Antibody Fv variants against nitrogen regulatory protein P-II

The binder covered a mostly helical surface of nitrogen regulatory protein P-II, formed by two helices and the short loop following the first. That surface mixed aliphatic side chains and a tyrosine with glutamates, glutamines and an asparagine. All structures and binding outcomes described here were computed, and none was measured.

Target sequence: MKKVEAIIHSYKIEEVKLALVNVGIIGMTISELKGFGSQKGVTTRYRGSEYKVEFLPKIKVEIVVDDEQADYIVQQISLAARTGEIGDGKIFVRPINNVIRIRTNEQGIAAM

Starting Fv: VH: EVTLKESGPALVKPTQTLTLTCTFSGFSRSKSPGVLGWIRQPPGKALEWLANILIKDRKVYNPSLKNRLTISKDTSKNQVVLTMTNMDPVDTATYYCARTWQFSFDVWGQGTMVTVSS VL: DIQMTQSPSSLSASVGDRVTITCLASEDIYKFLAWYQQKPGKAPKLLIYAVDDLESGVPSRFSGSGSGTDYTLTISSLQPEDFATYYCQQILMQTVTFGGGTKVEIK

Computed backbone of the complex, before any changes:
């Protein structure tokens, strides 16, 4: 099992949601974040150099899928979230040892 | 690299049940085949989507045909199976298996012609 | 249930002409749209996915555009091998709808 975490532009959440629903994902978790990195645009000058240091709104989308579906899901998120510019974000993929459904105590694939 | 091949009867009598099998291959253990589905095309007519099988074995059917269709996947055989009940001469068509990738059917089988007649 | 209205249903054009085919969705499909080419006796071939992204091996004379409910396939300079039927296709909320097709005939 894999956990897929995507950090994307906040304004891309609807497109990413629709893309995931279209392929059969009905359960996802989102979190509102602020982040920064290399960004296009306005910079602050310091000793003749320019750099940008400010937090921008982002959305984190989290999904758990089978190992074999992870690459497919990553591709669907990437296509939906991409603008082609700096700041499009990142997708992290990590293994998960177990999933437990709180209501029933079902475990693993059965708990998803 | 992903390939799809349809198999099933070329001739079916009215009222019989059609069973079509799509065999998929050409991907590694760590890669998904994507969303698999069935599309048909009567001779000289437009494409008509029938069903998809999504991730987590979720099944979606064309609403106008929902009560006649069943789709299933057998991962041990790399197969997707479509069953269509109560066949009628108007169901004569070429039936395609196809894969969705990036919200579109990027891989198609060559199709299998099914004729429904007495 | 989303309907796709494709127009025209057929057209004739000369080699070198610019050809435009349109699809109108009954509601916003959020750019979940693809275009296919089909030659007689062959399976459909994906040309364009996500409105405007060319599938690998598709000539650059093919292009797509649109948003919301209105989408367009353009062939900038029609070639003899472009004689075919073209279909648009949407997928939203897991259901798929094809347009009725546009038959392109070379004069």
């Amino acid at each position: 099992m894999k956990k897929v975490e995507a950090i994307i532009h906040s304004y891309k959440i609807e497109e990413v949601k629709l893309a995931l629903v279209n392929v059969g994902i009905i359960g996802m978790t989102i979190s509102e974040l602020k982040g920064f990195g290399s960004q296009k645009g306005v910079t602050t000058r310091y000793r003749g150099s320019e750099y940008k240091v400010e937090f921008l709104p982002k959305i984190k989308v989290e999904i758990v899928v089978d190992d074999e579906q992870a690459d497919y899901i990553v591709q669907q998120i990437s296509l939906a979230a991409r603008t082609g510019e700096i700041g499009d974000g990142k997708i992290f993929v990590r293994p998960i040892n177990n999933v437990i459904r709180i209501r029933t105590n079902e475990q693993g694939i059965a708990a998803m | 690299e992903v390939t799809l091949k349809e198999s099933g009867p070329a001739l079916v009598k009215p009222t019989q049940t059609l069973t079509l099998t799509c065999t998929f291959s050409g991907f590694s253990r760590s890669k998904s085949p994507g969303v698999l589905g069935w599309i048909r095309q009567p001779p000289g007519k437009a494409l008509e989507w029938l069903a998809n099988i999504l991730i987590k074995d979720r099944k979606v059917y064309n609403p106008s045909l929902k009560n006649r269709l069943t789709i299933s996947k057998d991962t041990s055989k790399n197969q997707v199976v479509l069953t269509m009940t109560n066949m009628d001469p108007v169901d004569t068509a070429t039936y395609y298996c196809a894969r969705t990738w990036q919200f579109s059917f990027d891989v198609w089988g060559q199709g299998t012609m099914v004729t429904v007649s007495s | 249930d989303i309907q796709m209205t494709q127009s025209p249903s057929s057209l004739s054009a000369s080699v070198g002409d610019r050809v435009t085919i349109t699809c109108l969705a009954s509601e916003d499909i959020y750019k979940f749209l693809a275009w296919y080419q089909q030659k007689p006796g062959k399976a459909p071939k994906l040309l364009i996915y996500a409105v405007d992204d060319l599938e690998s091996g598709v000539p650059s004379r093919f292009s797509g555009s649109g948003s919301g409910t209105d989408y367009t396939l353009t062939i900038s300079s029609l070639q003899p091998e472009d004689f075919a039927t073209y279909y648009c296709q949407q997928i939203l909320m897991q259901t798929v709808t094809f347009g009725g097709g546009t038959k392109v005939e070379i004069k």

Numbering runs sequentially along each chain, not by an antibody scheme. Binder residues are marked heavy or light, and unmarked residues are the target's.

In the starting design, light CDRs L1 and L3 lay along the first helix at L18, A19, V21 and N22. Heavy CDR-H2 covered V23 and the loop at G24 and I25, while H1 and H3 reached the second helix between E68 and L79. Each variant was made from and compared with the working design, meaning the best one up to that point.

Given heavy K56G and heavy Q102L, the model expected improved binding. In H3, the glutamine had rested against L79. The leucine kept that contact, reached A80 and made a backbone hydrogen bond to Q76. In H2, the lysine had only grazed I25, V64 and M112, and the glycine made no lasting contact. A nonpolar side chain plausibly suited L79 and A80 better, though neither replacement was tested alone. Both were carried forward.

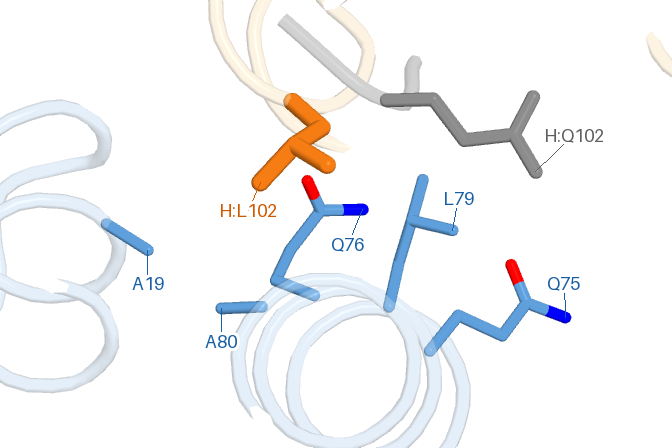
Heavy Q102L is shown with the old side chain in gray, the new one in orange and target residues, including Q76, L79 and A80, in blue. Each close-up shows one of several predicted models, with close polar atoms joined by dashes; some don't hold up in repeat predictions, and the text doesn't count them.

Under heavy L54T and heavy L102W, the predicted interface became far weaker. Heavy L54 had covered V23 and G24, and heavy L102 had covered L79 and A80. The variant could not be placed reliably on the target, so there were no new contacts to read. Lost hydrophobic surface in H2 or excess bulk in H3 could have been responsible. Neither replacement was kept.

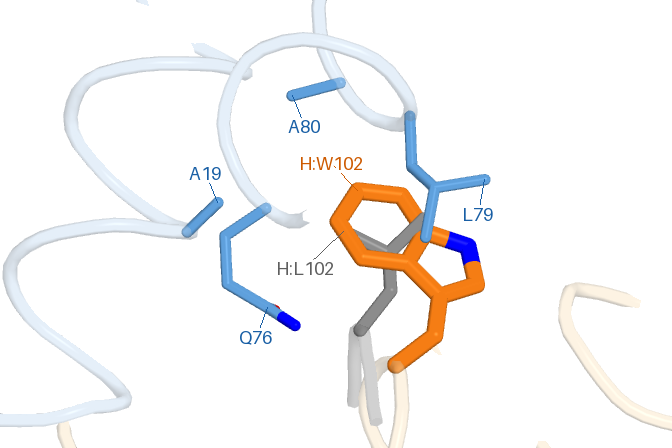
Heavy L102W is shown with target A19, Q76, L79 and A80.

When light Y30R and light I91V went into the binder, predicted affinity held about level. The arginine in L1 lay against L18, as the tyrosine had. The valine in L3 retained the hydrogen bond to N22, which came from the binder's backbone and so apparently survived a slightly shorter side chain. The working design stayed as it was.

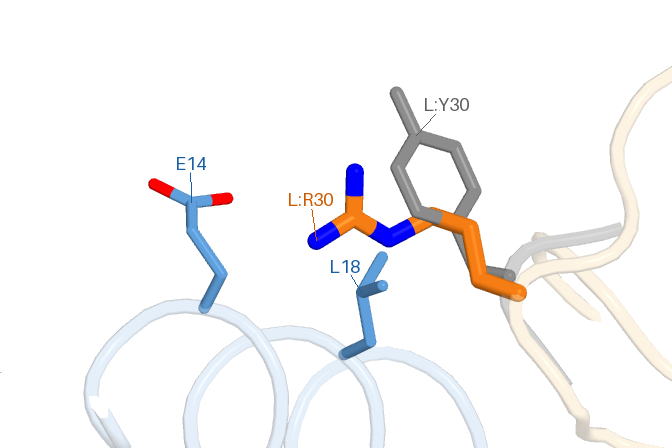
Light Y30R is shown with target E14 and L18.

With heavy L54G and heavy T100P in place, the target was predicted to be held more weakly. The glycine only brushed V23, where the leucine had covered V23 and G24, while the proline in H3 preserved the backbone hydrogen bond to Y72. Heavy R58 gained contact with G24 and light I91 with N22, but light Q94 lost its hydrogen bond to the V21 backbone. Removing the leucine's packing seemed the likelier cause, although proline could also have strained H3. The pair was dropped.

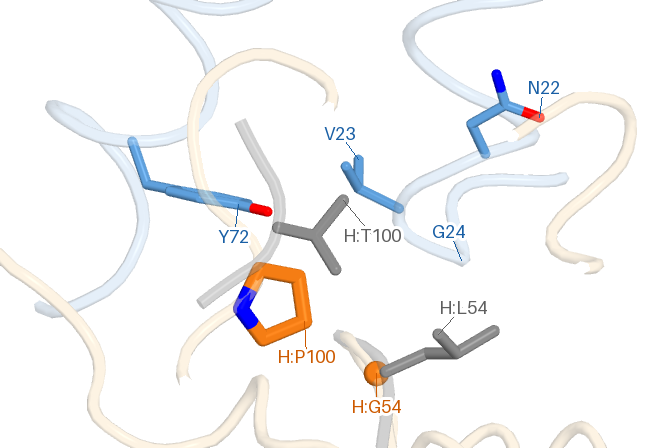
Heavy L54G and heavy T100P are shown with target N22, V23, G24 and Y72.

Given light I91Q and light Q94M, the model expected diminished binding. Both L3 positions kept their backbone hydrogen bonds to N22. The methionine lay against V21 and N22, but it had no amide to reproduce the bond from light Q94 to the V21 backbone. That loss may have mattered, as may the added polarity at light 91. Neither replacement was retained.

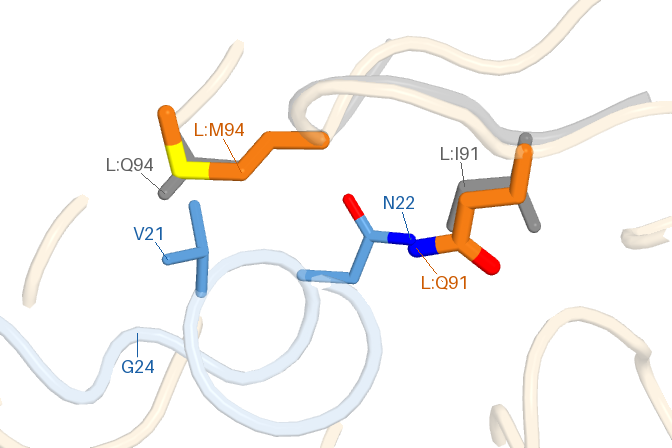
Light Q94M and light I91Q are shown with target V21, N22 and G24.

Under heavy W101Y and light K31I, the modelled interface became stronger. The tyrosine in H3 kept the tryptophan's contacts with Y72 and Q75 but gave up L79. In L1, the isoleucine reached A80, where the lysine had found no stable partner. Heavy T100 added a hydrogen bond to Y72 and light Y30 spread onto E14 and E15, while heavy V35 left Y72. New nonpolar contact at A80 was one plausible contribution among these. Both replacements entered the working design.

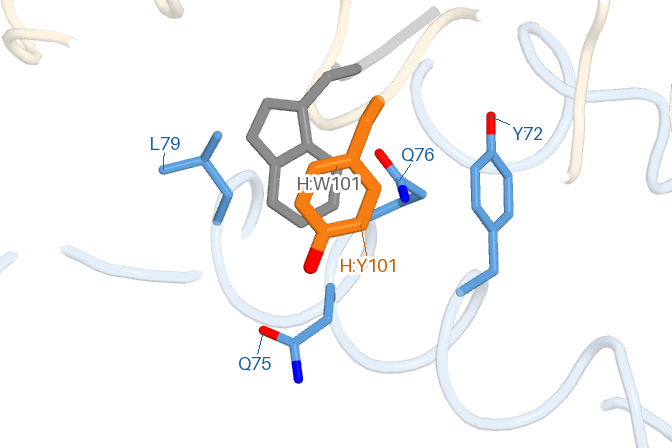
Heavy W101Y is shown with target Y72, Q75, Q76 and L79.

When heavy T100L was introduced alone, predicted affinity rose. The leucine kept the backbone hydrogen bond to Y72 and lost the threonine's additional bond to that residue, while heavy I55 gained contact with I25. The hydroxyl was evidently dispensable. The direct contacts did not explain the gain, which may have come from how the neighbouring loops settled. The leucine was carried forward.

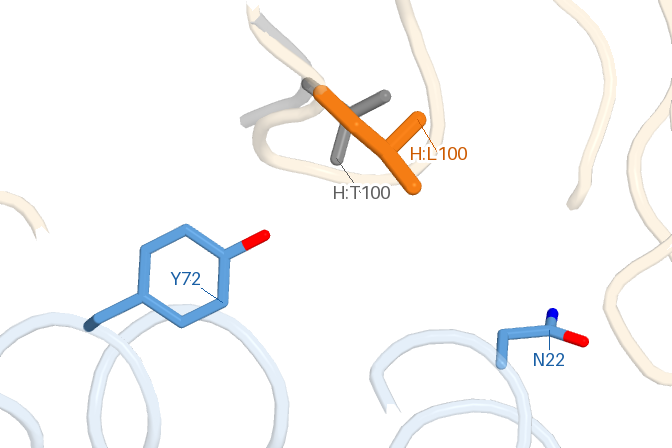
Heavy T100L is shown with target N22 and Y72.

With heavy I55Y and heavy L100W, the target was held far more weakly in the model. The tyrosine kept the backbone pairing with V23 and contact with I25, reached V65 and hydrogen-bonded to Q69, but lost the isoleucine's packing against V23, Y72 and I73. The tryptophan lost the backbone bond to Y72 and only skimmed N22 and Y72. Heavy L102 came away from Q76, heavy Y101 exchanged packing for a hydrogen bond at Q75, and heavy F103 and light I31 picked up N22 and L79, respectively. The spread of changes suggested that one or both large rings had displaced H3. The pair was dropped.

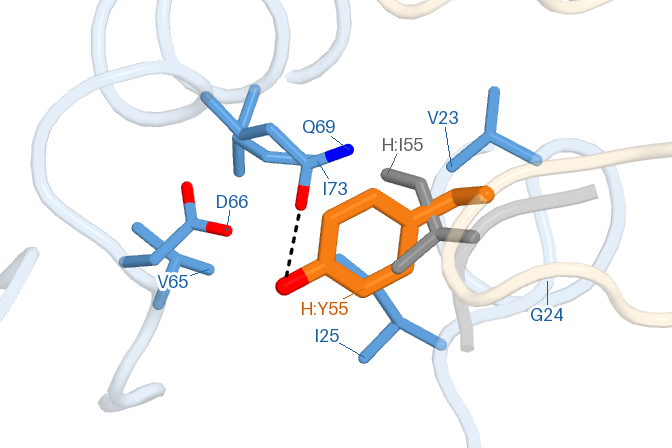
Heavy I55Y is shown with target residues including V23, I25, V65, Q69 and I73.

Given light F32Y, the model expected diminished binding. The ring still lay on L18 and A19, and the tyrosine added hydrogen bonds to the backbone of E15 and A19. However, light I31 lost A80 and light I91 lost its packing against N22. The cost of burying a hydroxyl and shifting its neighbours probably outweighed the new bonds. The phenylalanine stayed.

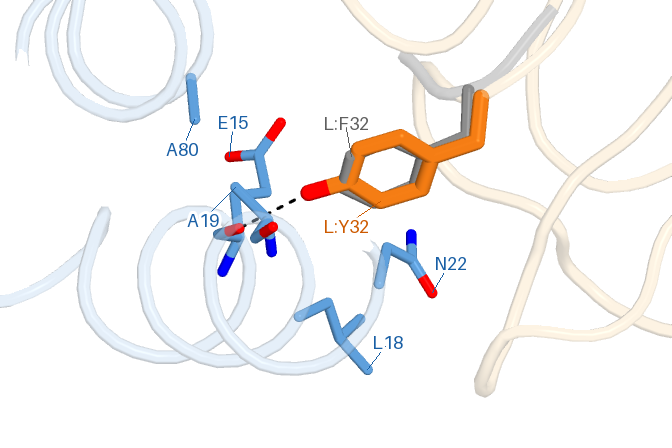
Light F32Y is shown with target E15, L18, A19, N22 and A80.

Under heavy V60A and light D53N, the predicted interface became stronger. Heavy 60, in H2, had no persistent target contact as either residue, and light 53, in L2, only grazed L79 before and after. Heavy S32 gained packing against E68. Removing a charge near the nonpolar L79 might have helped, but the contacts gave no clear explanation. Both replacements were carried forward.

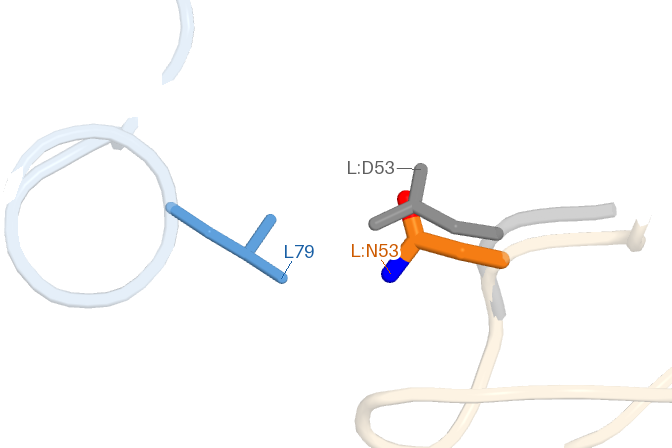
Light D53N is shown with target L79.

When heavy I55F and heavy F103I went in, computed affinity was about unchanged. The phenylalanine in H2 kept the isoleucine's backbone pairing with V23 and its contacts with V23, I25, Q69 and Y72, and added I73. The isoleucine in H3 retained L79 but no longer reached A19 or A80. Heavy V35 also lost Y72, heavy Y101 lost Q75, and heavy L102 lost its bond to Q76. A gain in H2 may have offset losses in H3, or both may have been minor. The working design was retained.

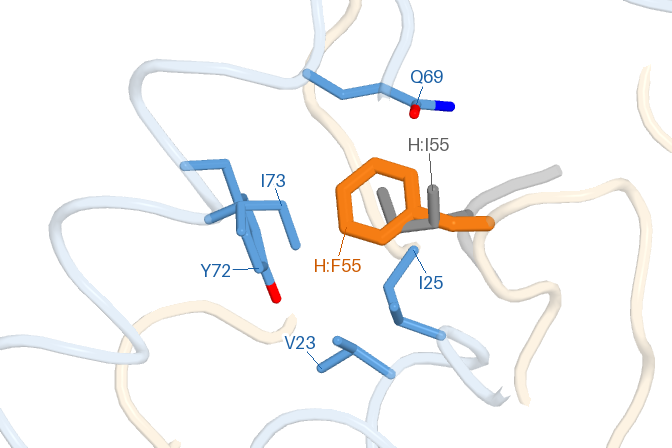
Heavy I55F is shown with target V23, I25, Q69, Y72 and I73.

With heavy S32N and heavy Y101L, the target was expected to be held about as tightly. The serine in H1 had touched E68, paired with its backbone and hydrogen-bonded to Q69, whereas the asparagine made no lasting contact. The leucine kept Y72 but not Q75, and light Q94 lost its packing against V21. These losses had little apparent cost, suggesting that the contacts contributed little net binding. Neither replacement was adopted.

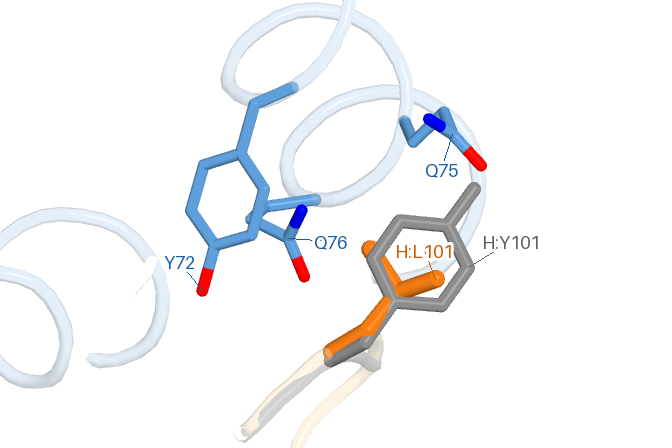
Heavy Y101L is shown with target Y72, Q75 and Q76.

Given heavy K31E and light I91M, the model expected weaker binding. The lysine in H1 had brushed E68, and the glutamate brushed Y72 instead. The methionine reproduced the isoleucine's backbone bond and packing at N22. Heavy S32 shifted its packing from E68 to Y72, heavy S30 reached D71 and heavy I55 reached I73, while heavy V35 lost V23 and light F32 lost E15. A negative charge near the acidic D67, E68 and D71 may have been unfavorable, though the methionine could not be excluded as a cause. The pair was dropped.

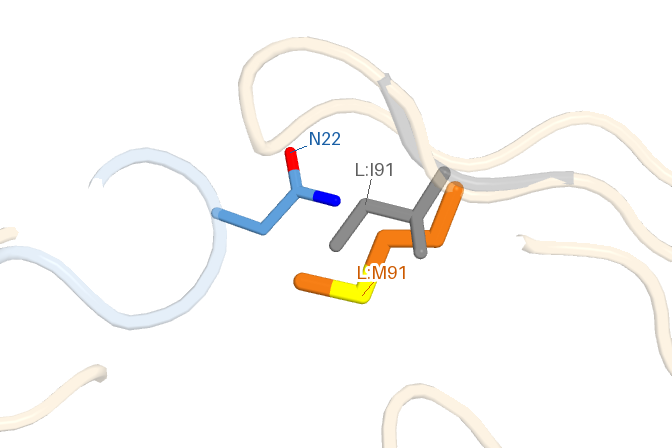
Light I91M is shown with target N22.

Under light Y30R alone, the modelled interface became neither clearly stronger nor weaker. The arginine kept the tyrosine's contacts with E14 and E15 and formed a salt bridge to E15, but left L18. Light L92 also left L18, light M93 moved from V21 to L18, and heavy I55 gained I73. The salt bridge, probably competing with water, seemed to give no net advantage. The tyrosine stayed.

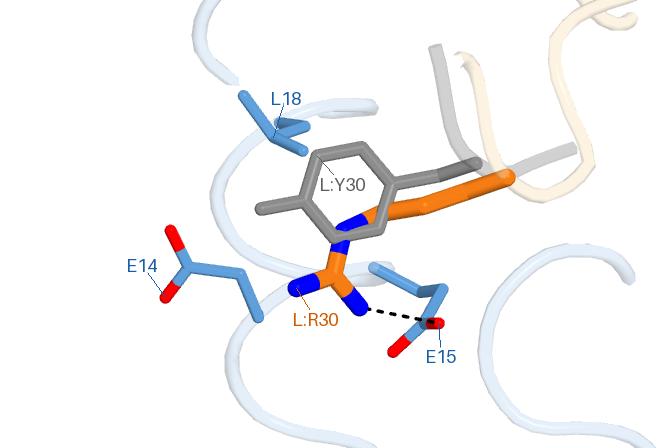
Light Y30R is shown with target E14, E15 and L18.

When heavy G34F was put into H1, predicted affinity held roughly steady. The glycine had only skimmed Q69 and Y72, while the ring lay against E68, Q69 and Y72. In exchange, heavy S32 lost its backbone pairing and packing with E68, and heavy I55 lost Q69 while gaining I73. The ring appeared mostly to take over surface that its neighbours had already covered. It was not kept.

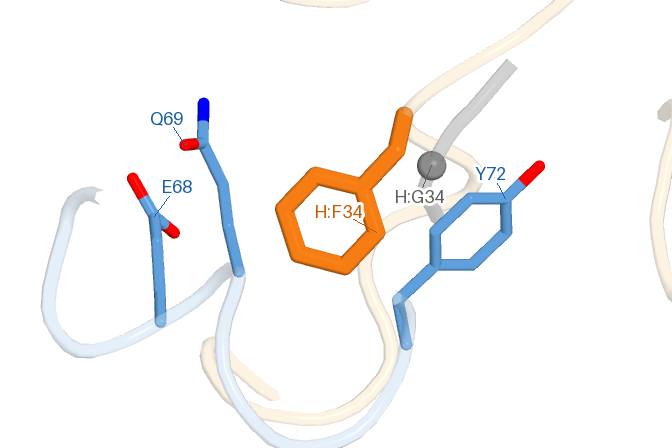
Heavy G34F is shown with target E68, Q69 and Y72.

With light M93F, the target was held about equally tightly in the model. The side-chain contact moved from V21 to L18, and the backbone hydrogen bond to N22 persisted. One nonpolar contact on the first helix seemed to serve as well as the other. The methionine remained.

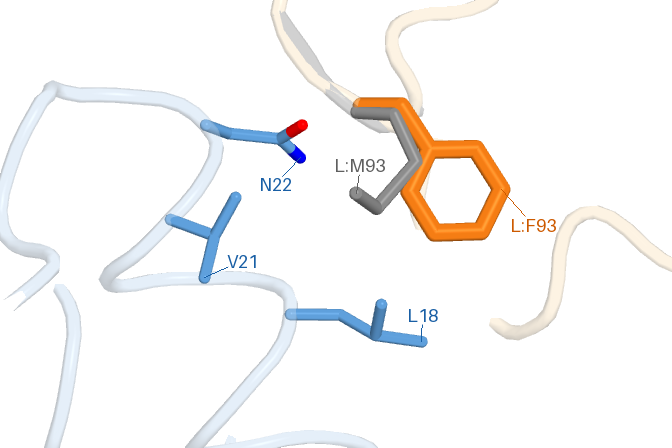
Light M93F is shown with target L18, V21 and N22.

Given heavy S30D and heavy L54R, the model expected diminished binding. The serine in H1 had grazed D67 and E68, and the aspartate grazed only E68. The arginine still covered V23 and G24 and added a hydrogen bond to the V21 backbone. Light Q94 lost its own bond there, and both it and light M93 lost packing against V21, although heavy I55 gained I73 and heavy F103 gained Q76. The arginine may have competed with L3 for V21, and the aspartate may have been repelled by the acidic patch. Neither was kept.

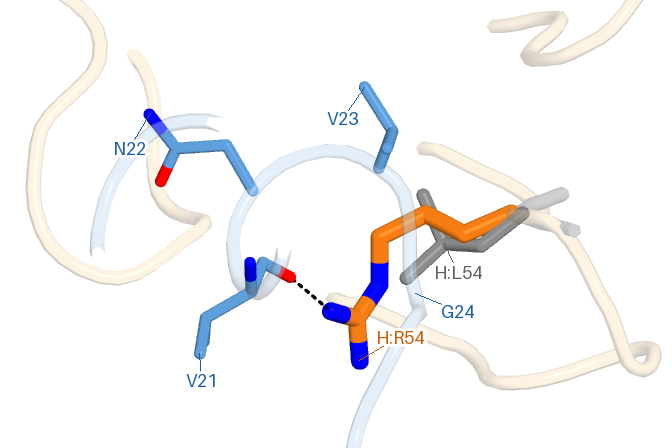
Heavy L54R is shown with target V21, N22, V23 and G24.

The best design overall carried heavy K56G, V60A, T100L, W101Y and Q102L, with light K31I and D53N. It was predicted to bind far better than the start, and its interface was modelled with confidence.

Final Fv: VH: EVTLKESGPALVKPTQTLTLTCTFSGFSRSKSPGVLGWIRQPPGKALEWLANILIGDRKAYNPSLKNRLTISKDTSKNQVVLTMTNMDPVDTATYYCARLYLFSFDVWGQGTMVTVSS VL: DIQMTQSPSSLSASVGDRVTITCLASEDIYIFLAWYQQKPGKAPKLLIYAVDNLESGVPSRFSGSGSGTDYTLTISSLQPEDFATYYCQQILMQTVTFGGGTKVEIK

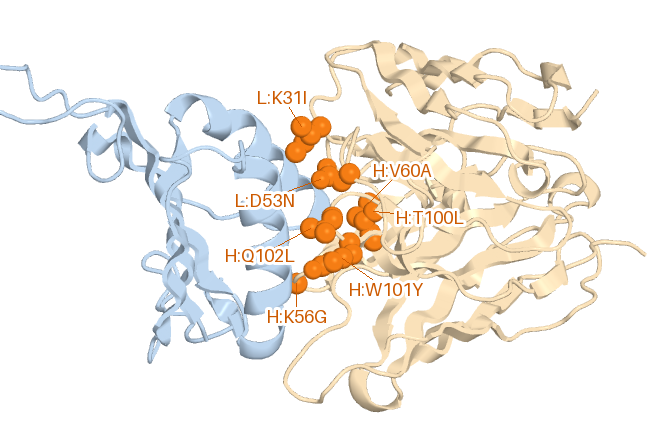
The whole final complex is shown with the target in pale blue, the binder in pale orange and side chains that differ from the start as orange spheres.

The predictions favored nonpolar cover for two patches of this target. Around V23, G24 and I25, that meant leucine at heavy 54 and isoleucine at heavy 55, where phenylalanine was tolerated in one pairing. Every variant that replaced heavy L54 fared worse, though each carried a second replacement. Around L18, A19, L79 and A80, it meant leucine at heavy 102, a hydrophobic residue at heavy 103, isoleucine at light 31 and phenylalanine rather than tyrosine at light 32. Beside Y72, leucine was preferred to threonine at heavy 100.

The favored designs also kept backbone hydrogen bonds from heavy 55 to V23, from heavy 100 to Y72 and from light 91, 93 and 94 to N22. They had a branched aliphatic residue at light 91 and a glutamine at light 94 reaching the V21 backbone. Light 30 and 93 and heavy 32, 34 and 101 were more permissive. On the evidence of paired replacements, the predictions argued against tryptophan at heavy 100 or 102, tyrosine at heavy 55, and acidic residues at heavy 30 or 31 near E68. An added hydrogen bond, salt bridge or ring generally brought no predicted benefit when it displaced contacts that neighbouring residues already made.